Student: The target is an RNA polymerase sigma-70 region 4 domain-containing protein from Campylobacterales: MNYRKEVRSLIEKLVGDLKEEEALIEALKRKLTKKEFKVFVAQGNGLSKEDIAKEVRIELDRVEEVLKALKKKINQEKIKKELCE

The starting nanobody, numbered sequentially, is: QVQLVESGGGLVQAGDSLRLSCAASGRTSTILNVAWFRQAPGKEREFVAAIILFLDTTYYADSVRGRFTISKDNAKNTVNLRMNSLKSEDTAIYYCAATYSVQFRSYDEPENYKYWGQGTQVTVSS

Co-folded model of the target and the binder:
């Protein structure tokens, strides 16, 4: 899994450079809820929504809600600043 | 910039138990997957067990399932391997490996692990 690539795919407008991979992981863990981070990582590993629900231990219909919430959060300007150098 | 150090190896008799520990230092907050591998003389390195730290999901090789338990100790920043009902076939050098890349499907592939310890010898006499 490439965290920089996955974050870049979710951001609609990026004005700066994303942090290096390890620093980016730390920032994501600080800014996302545990559930959001788990779902983000599972999706970045190519798991289907069914497998995400199983591995993260949430209801299948909740997976899409969590994905929408984390994308909305990552696109906030204050959050993007925390993910960038 | 993660260093891994294994401990707890030694000489034991068949049927005994042993506990290995993997201590991590450096930038450890980014480590998400930890595994144990082992290598017997003249054989290829083989997978033993793995844990996805933030999910507590564990995986085991068939040869050790039910006898070995992988666990984490967040206070000590260690990952442990409890080995019960040891057999002569378990004799090997045991390596701790870690990565920041979560491995749901490739957890048993050594090339997916970035950081490696130097290994600890486990010898099981019959």
């Amino acid at each position: 899994m490439n965290y920089r690539k996955e974050v870049r795919s979710l951001i609609e407008k990026l004005v700066g450079d994303l942090k290096e991979e390890e620093a980016l992981i730390e920032a994501l863990k600080r800014k996302l809820t545990k559930k959001e981070f788990k779902v983000f990582v599972a999706q970045g590993n190519g798991l289907s929504k069914e497998d995400i629900a199983k591995e993260v231990r949430i209801e299948l219909d909740r997976v899409e809600e969590v994905l929408k919430a984390l994308k909305k959060k990552i696109n906030q300007e204050k959050i993007k600043k925390e993910l960038c150098e | 910039q993660v260093q891994l150090v294994e401990s707890g190896g030694g000489l034991v008799q068949a049927g005994d138990s042993l506990r290995l520990s993997c201590a991590a230092s450096g930038r450890t907050s980014t480590i998400l997957n930890v595994a144990w591998f082992r290598q017997a003389p003249g054989k290829e390195r083989e997978f033993v067990a793995a844990i996805i730290l933030f999910l507590d999901t564990t995986y085991y090789a068939d040869s050790v399932r039910g006898r070995f338990t992988i666990s984490k100790d967040n206070a000590k920043n260690t990952v442990n391997l409890r080995m019960n009902s040891l057999k002569s076939e378990d004799t090997a050098i045991y390596y701790c490996a870690a990565t920041y890349s979560v491995q749901f499907r490739s957890y048993d592939e050594p090339e997916n692990y970035k950081y490696w310890g130097q290994g600890t010898q486990v010898t099981v006499s019959s």

Tutor: Every structure and binding outcome here is computed rather than measured.

Student: How do the binder edits T30→H in CDR1, with F104→K and R105→Y in CDR3, affect the favourability of binding?

Tutor: It is predicted to go down. The mutant has no reliable pose. Putting a charge where F104 rests against target A42, N45, L47 and E55 may hurt, but no edit is isolated.

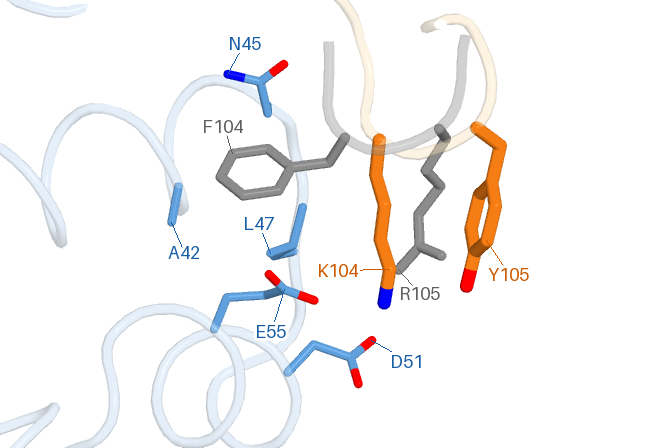
F104→K and R105→Y overlaid on the parent's pose near target N45, L47 and E55, with old side chains gray, new ones orange and target residues blue. Here and below, any dashes link polar atoms that lie close in one sampled model; some don't hold up in repeat predictions, and the text doesn't count them.

Student: Does F104→L alone give the target a stronger partner?

Tutor: No, a predicted equivalent, so the parent stays. Leucine gives up target A42 and E55 but still touches N45 and L47, adding a backbone hydrogen bond with N45. The ring seems dispensable.

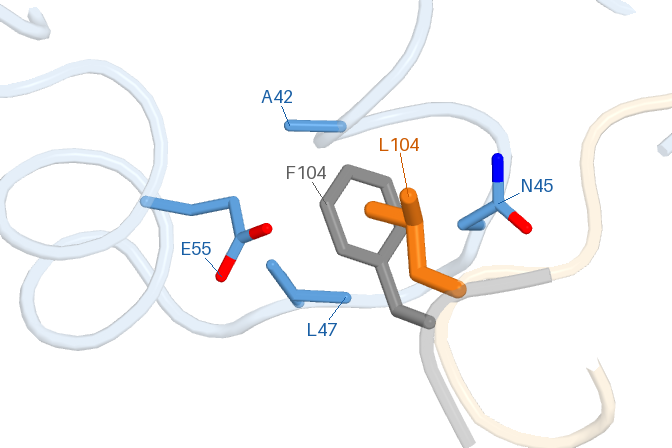
F104→L beside target A42, N45, L47 and E55.

Student: Does T30→Y with F54→I in CDR2 improve binding, or is it a liability?

Tutor: It greatly improves predicted binding, and this mutant becomes the parent. Tyrosine keeps target E22 and E26 and also reaches I25, while isoleucine retains F37, K38 and V41. Extra hydrophobic burial may help, though either edit could be responsible.

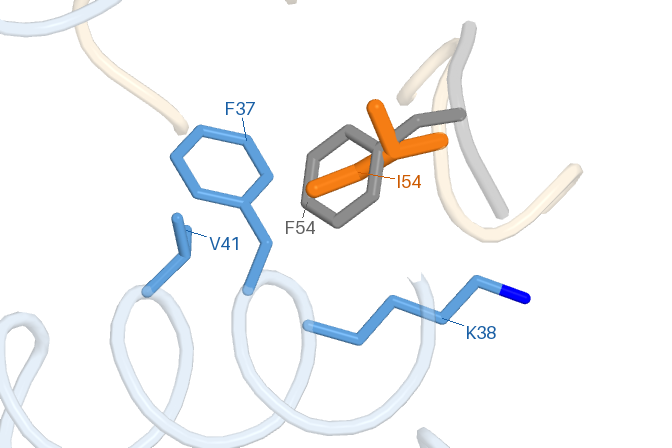
F54→I beside target F37, K38 and V41.

Student: Which way do T57→I in CDR2 and K114→Y in CDR3 shift affinity?

Tutor: Downward, by prediction. Isoleucine cannot make threonine's hydrogen bond to target E55, and tyrosine loses lysine's salt bridge to target E22. Both acids lose a polar partner, a plausible cost.

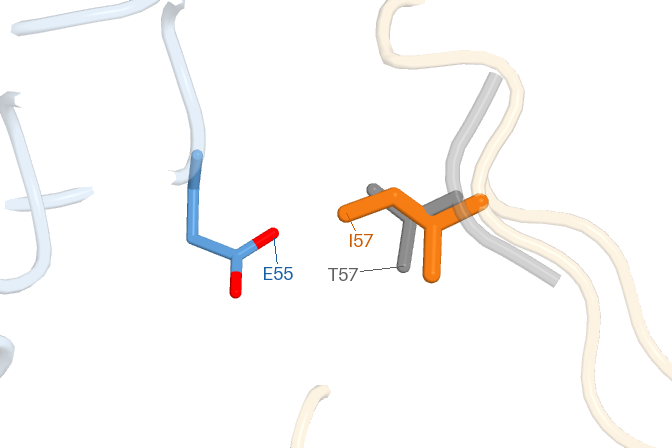
T57→I beside target E55.

Student: What is the effect of Y115→N in CDR3?

Tutor: Strongly negative in the model. Y115 only grazes target E22, but replacing it also breaks binder K114's salt bridge to that residue. The ring may hold its neighbour in position.

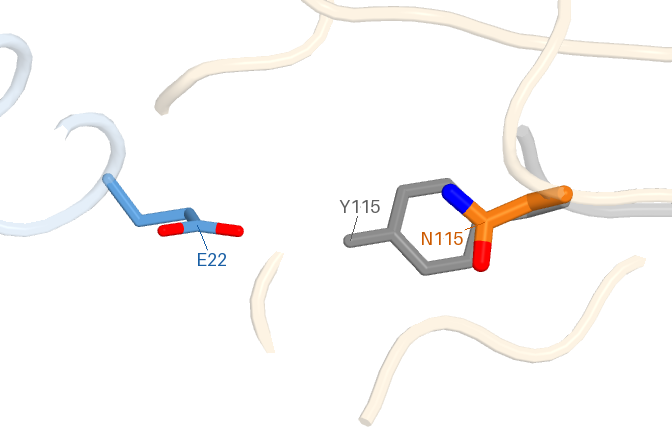
Y115→N near target E22.

Student: Is binding tighter, looser or the same with S101→G and Y115→R in CDR3?

Tutor: Much looser, as computed. In the parent, S101 hydrogen-bonds to the backbone of target M1. The mutant cannot be placed with confidence, so contacts cannot show what changes.

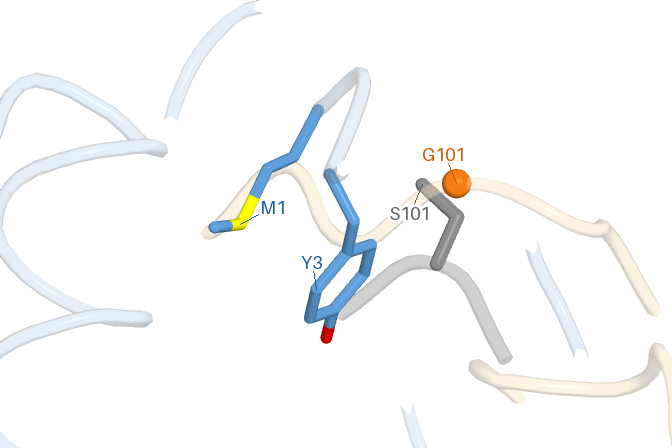
S101→G near target M1 and Y3.

Student: How does binding favourability respond to S29→D and Y30→F in CDR1?

Tutor: It is expected to fall. Phenylalanine keeps tyrosine's packing partners, while aspartate replaces a hydrogen bond to target E26 with a nearby like charge. Repulsion is a likely cause, though the edits come together.

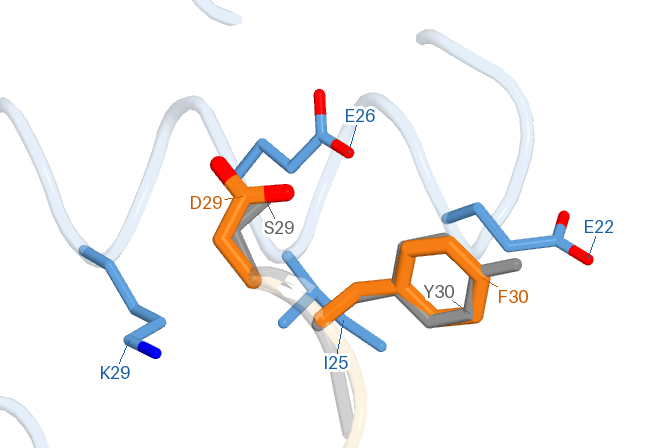
S29→D and Y30→F beside target E22, I25, E26 and K29.

Student: Would I54→E make a stronger partner than the parent?

Tutor: No, a far weaker one is predicted, with no dependable pose. Isoleucine lies against target F37, K38 and V41. Despite the lysine, this largely nonpolar patch probably makes burying a carboxylate costly.

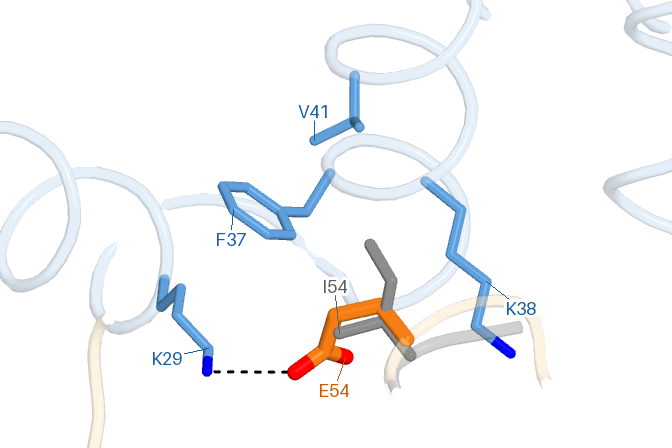
I54→E near target F37, K38 and V41.

Student: Are S29→D, I54→E and F104→I together an improvement or a liability?

Tutor: A large predicted liability, again without a trustworthy pose. I54→E does comparable harm alone, so this says little about isoleucine at binder position 104.

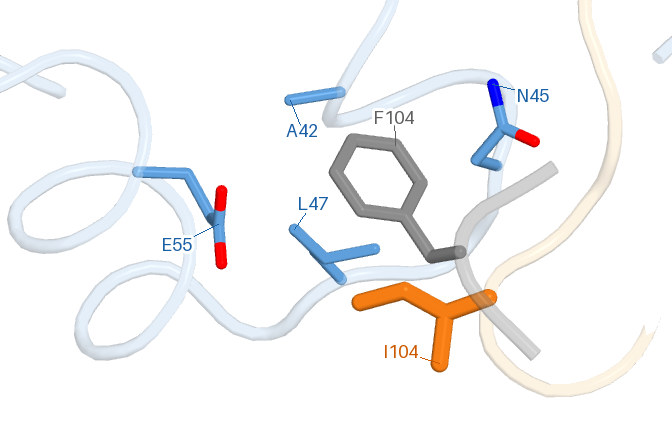
F104→I overlaid on the parent's pose near target A42, N45, L47 and E55.

Student: In which direction do S101→N, Q103→D and F104→L in CDR3 move affinity?

Tutor: Sharply upward in the prediction, making this the parent. N101 keeps the hydrogen bond to target M1, D103 only brushes target N45 as glutamine does, and L104 adds a backbone hydrogen bond with N45. New backbone hydrogen bonds also join binder V102 to target M1 and Y3, and binder L55 to target R57. The loops may seat better, but no single edit earns the credit.

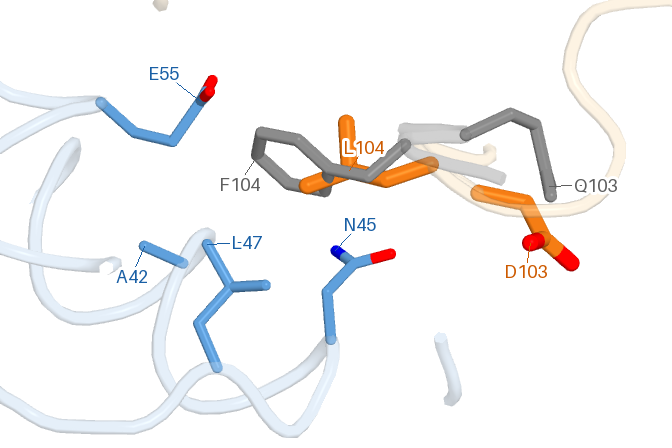
F104→L and Q103→D near target A42, N45, L47 and E55.

Student: What effect does L32→F in CDR1 have alongside I54→L?

Tutor: A strongly negative predicted one. Leucine at 54 adds target V41, but phenylalanine trades target Y3 for K29, and binder Y30 loses target I25. The larger ring may crowd its neighbours.

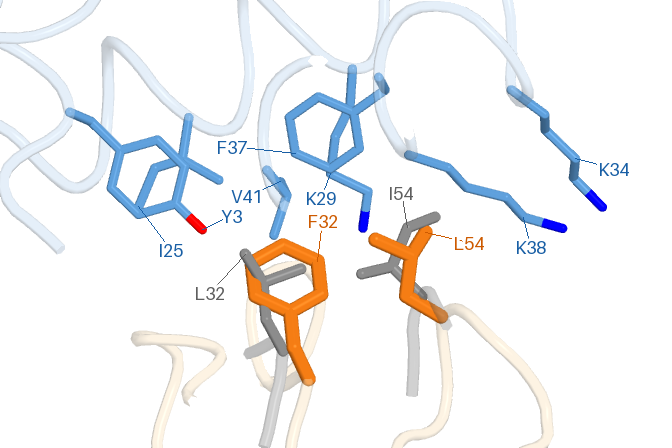
L32→F and I54→L among target Y3, I25, K29, F37, K38 and V41.

Student: What is the verdict on S29→K and Y30→I, with Y100→N in CDR3?

Tutor: Much looser modelled binding. Lysine loses serine's contact with target E26, isoleucine misses target I25, and asparagine keeps I25 but drops target Y3, E21 and E22. Removing both rings probably leaves this helix poorly covered.

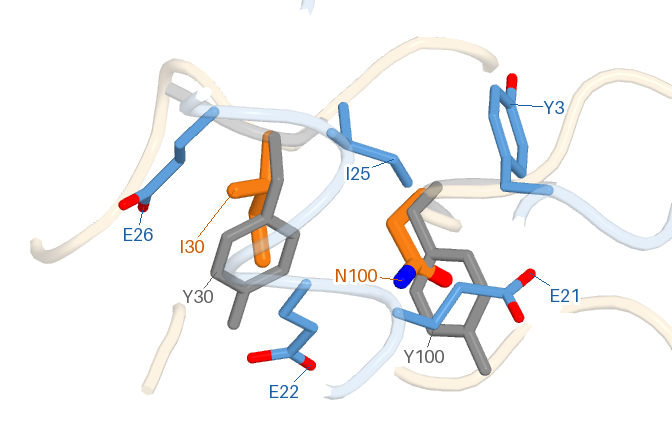
Y100→N and Y30→I beside target Y3, E21, E22, I25 and E26.

Student: How is favourability affected by S29→K, D56→E and V102→A, one in each CDR?

Tutor: It drops steeply in the model. Binder position 29 again loses target E26, and position 56 loses its backbone hydrogen bond with target R57. Alanine forfeits valine's packing against target V41 and its backbone pairing with M1. Any of these could contribute.

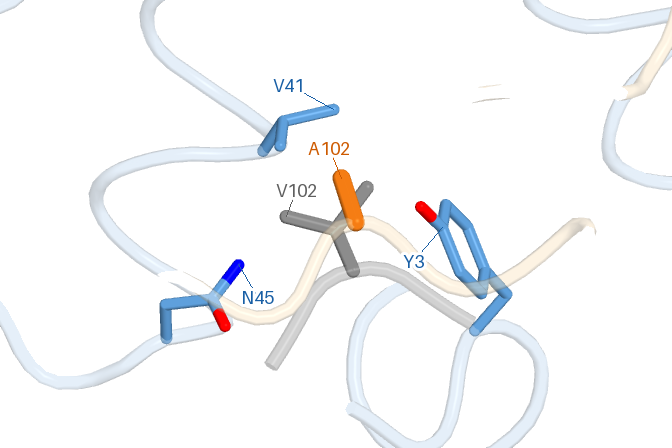
V102→A beside target Y3, V41 and N45.

Student: Does T99→G in CDR3 offer the target a stronger partner?

Tutor: Yes, a stronger one is predicted, and it becomes the parent. Neither residue touches the target consistently, and binder V102 even loses its hydrogen bond with target Y3, so contacts do not explain the gain. Glycine might ease the loop's conformation.

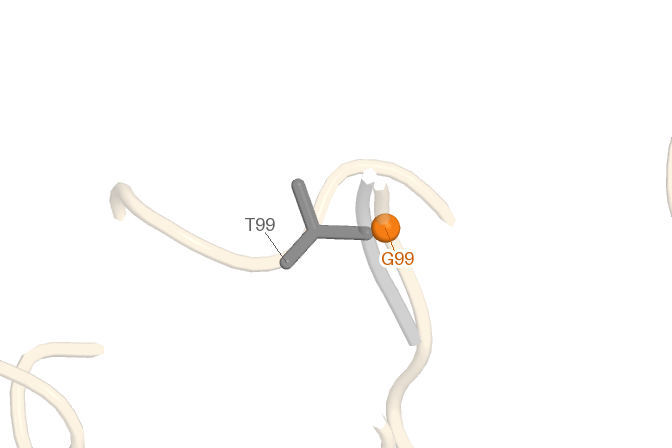
T99→G, with no target residue close enough to draw.

Student: Does D56→Q help binding or hinder it?

Tutor: Neither; it is predicted to be about neutral, so D56 stays. Both residues now only skim target R57, which suggests the charge matters little.

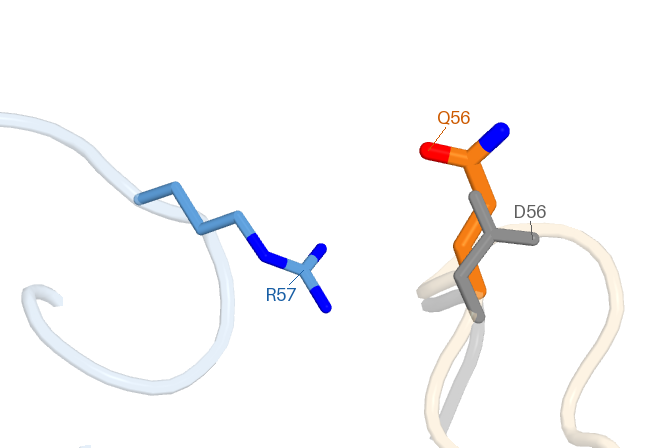
D56→Q near target R57.

Student: Where does affinity go with L32→I and, in CDR2, L55→E?

Tutor: Far downward, as modelled. Isoleucine loses target Y3 and I25 while picking up K29. Glutamate forms a salt bridge with target K38 but loses target E55 and R57, and hydrogen bonds elsewhere disappear. One new charge pair apparently cannot offset the disturbed fit.

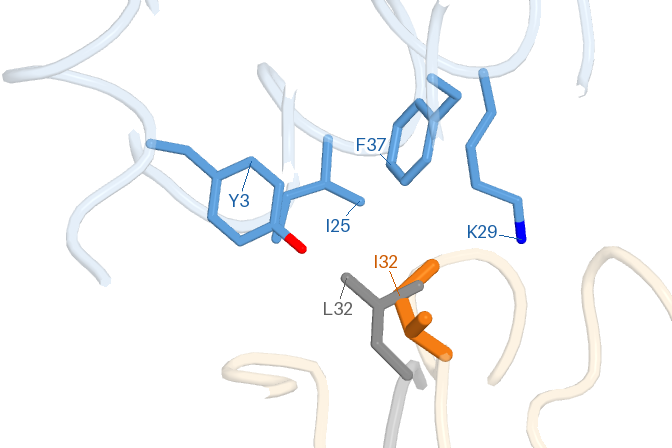
L32→I among target Y3, I25, K29 and F37.

Student: What is the effect of S29→Y?

Tutor: Neutral, by prediction, so S29 stays. Tyrosine loses the hydrogen bond to target E26 but lies against both E26 and K29, keeping the backbone bond with K29. The added packing may compensate.

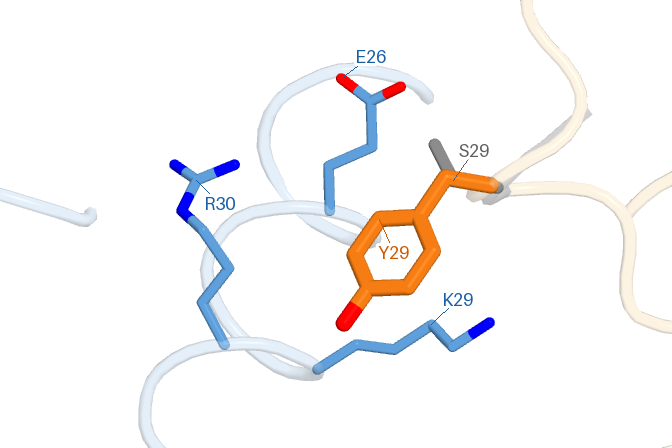
S29→Y beside target E26, K29 and R30.

Student: And T57→W: tighter, looser or the same?

Tutor: Looser in the prediction. Tryptophan still hydrogen-bonds to target E55 and reaches L47, but binder L104 loses that L47 contact, and binder L55 loses target E55 and R57. Its bulk seems to displace useful neighbours.

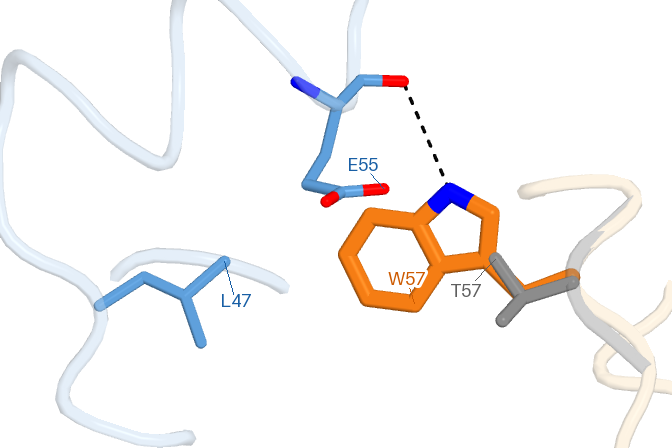
T57→W beside target L47 and E55.

Student: Which design is best overall?

Tutor: The one carrying T30→Y, F54→I, T99→G, S101→N, Q103→D and F104→L. It has a confidently modelled interface and is predicted to bind far better than the start: QVQLVESGGGLVQAGDSLRLSCAASGRTSYILNVAWFRQAPGKEREFVAAIILILDTTYYADSVRGRFTISKDNAKNTVNLRMNSLKSEDTAIYYCAAGYNVDLRSYDEPENYKYWGQGTQVTVSS

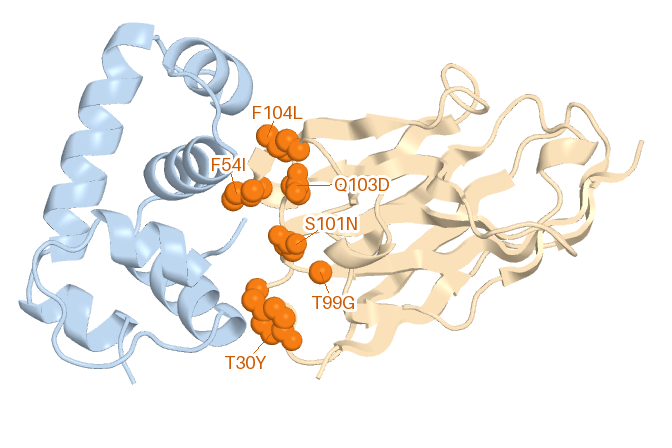
The final complex, with the target pale blue, the binder pale orange and side chains that differ from the start as orange spheres.

Student: What does this target want from a binder?

Tutor: The predictions favour aromatic rings at binder positions 30 and 100, covering target I25 and its acidic neighbours. They favour medium-sized aliphatic side chains elsewhere: binder L32 and I54 against target F37, L55 against K38, and V102 against V41. Position 104 accepts leucine or phenylalanine beside target N45 and L47.

Around this core, the target's acids take positive or polar partners: binder R27 for E26, K114 for E22, apparently supported by Y115, and a small T57 for E55. CDR3 fares best with glycine at 99 and the combination of N101, D103 and L104, hydrogen-bonding to target M1 and N45.

The predictions disfavour glutamate at binder position 54, tryptophan at 57 and asparagine at 115. Combined edits also suggest avoiding charge at 29, reshaping L32, or shrinking Y100 and V102.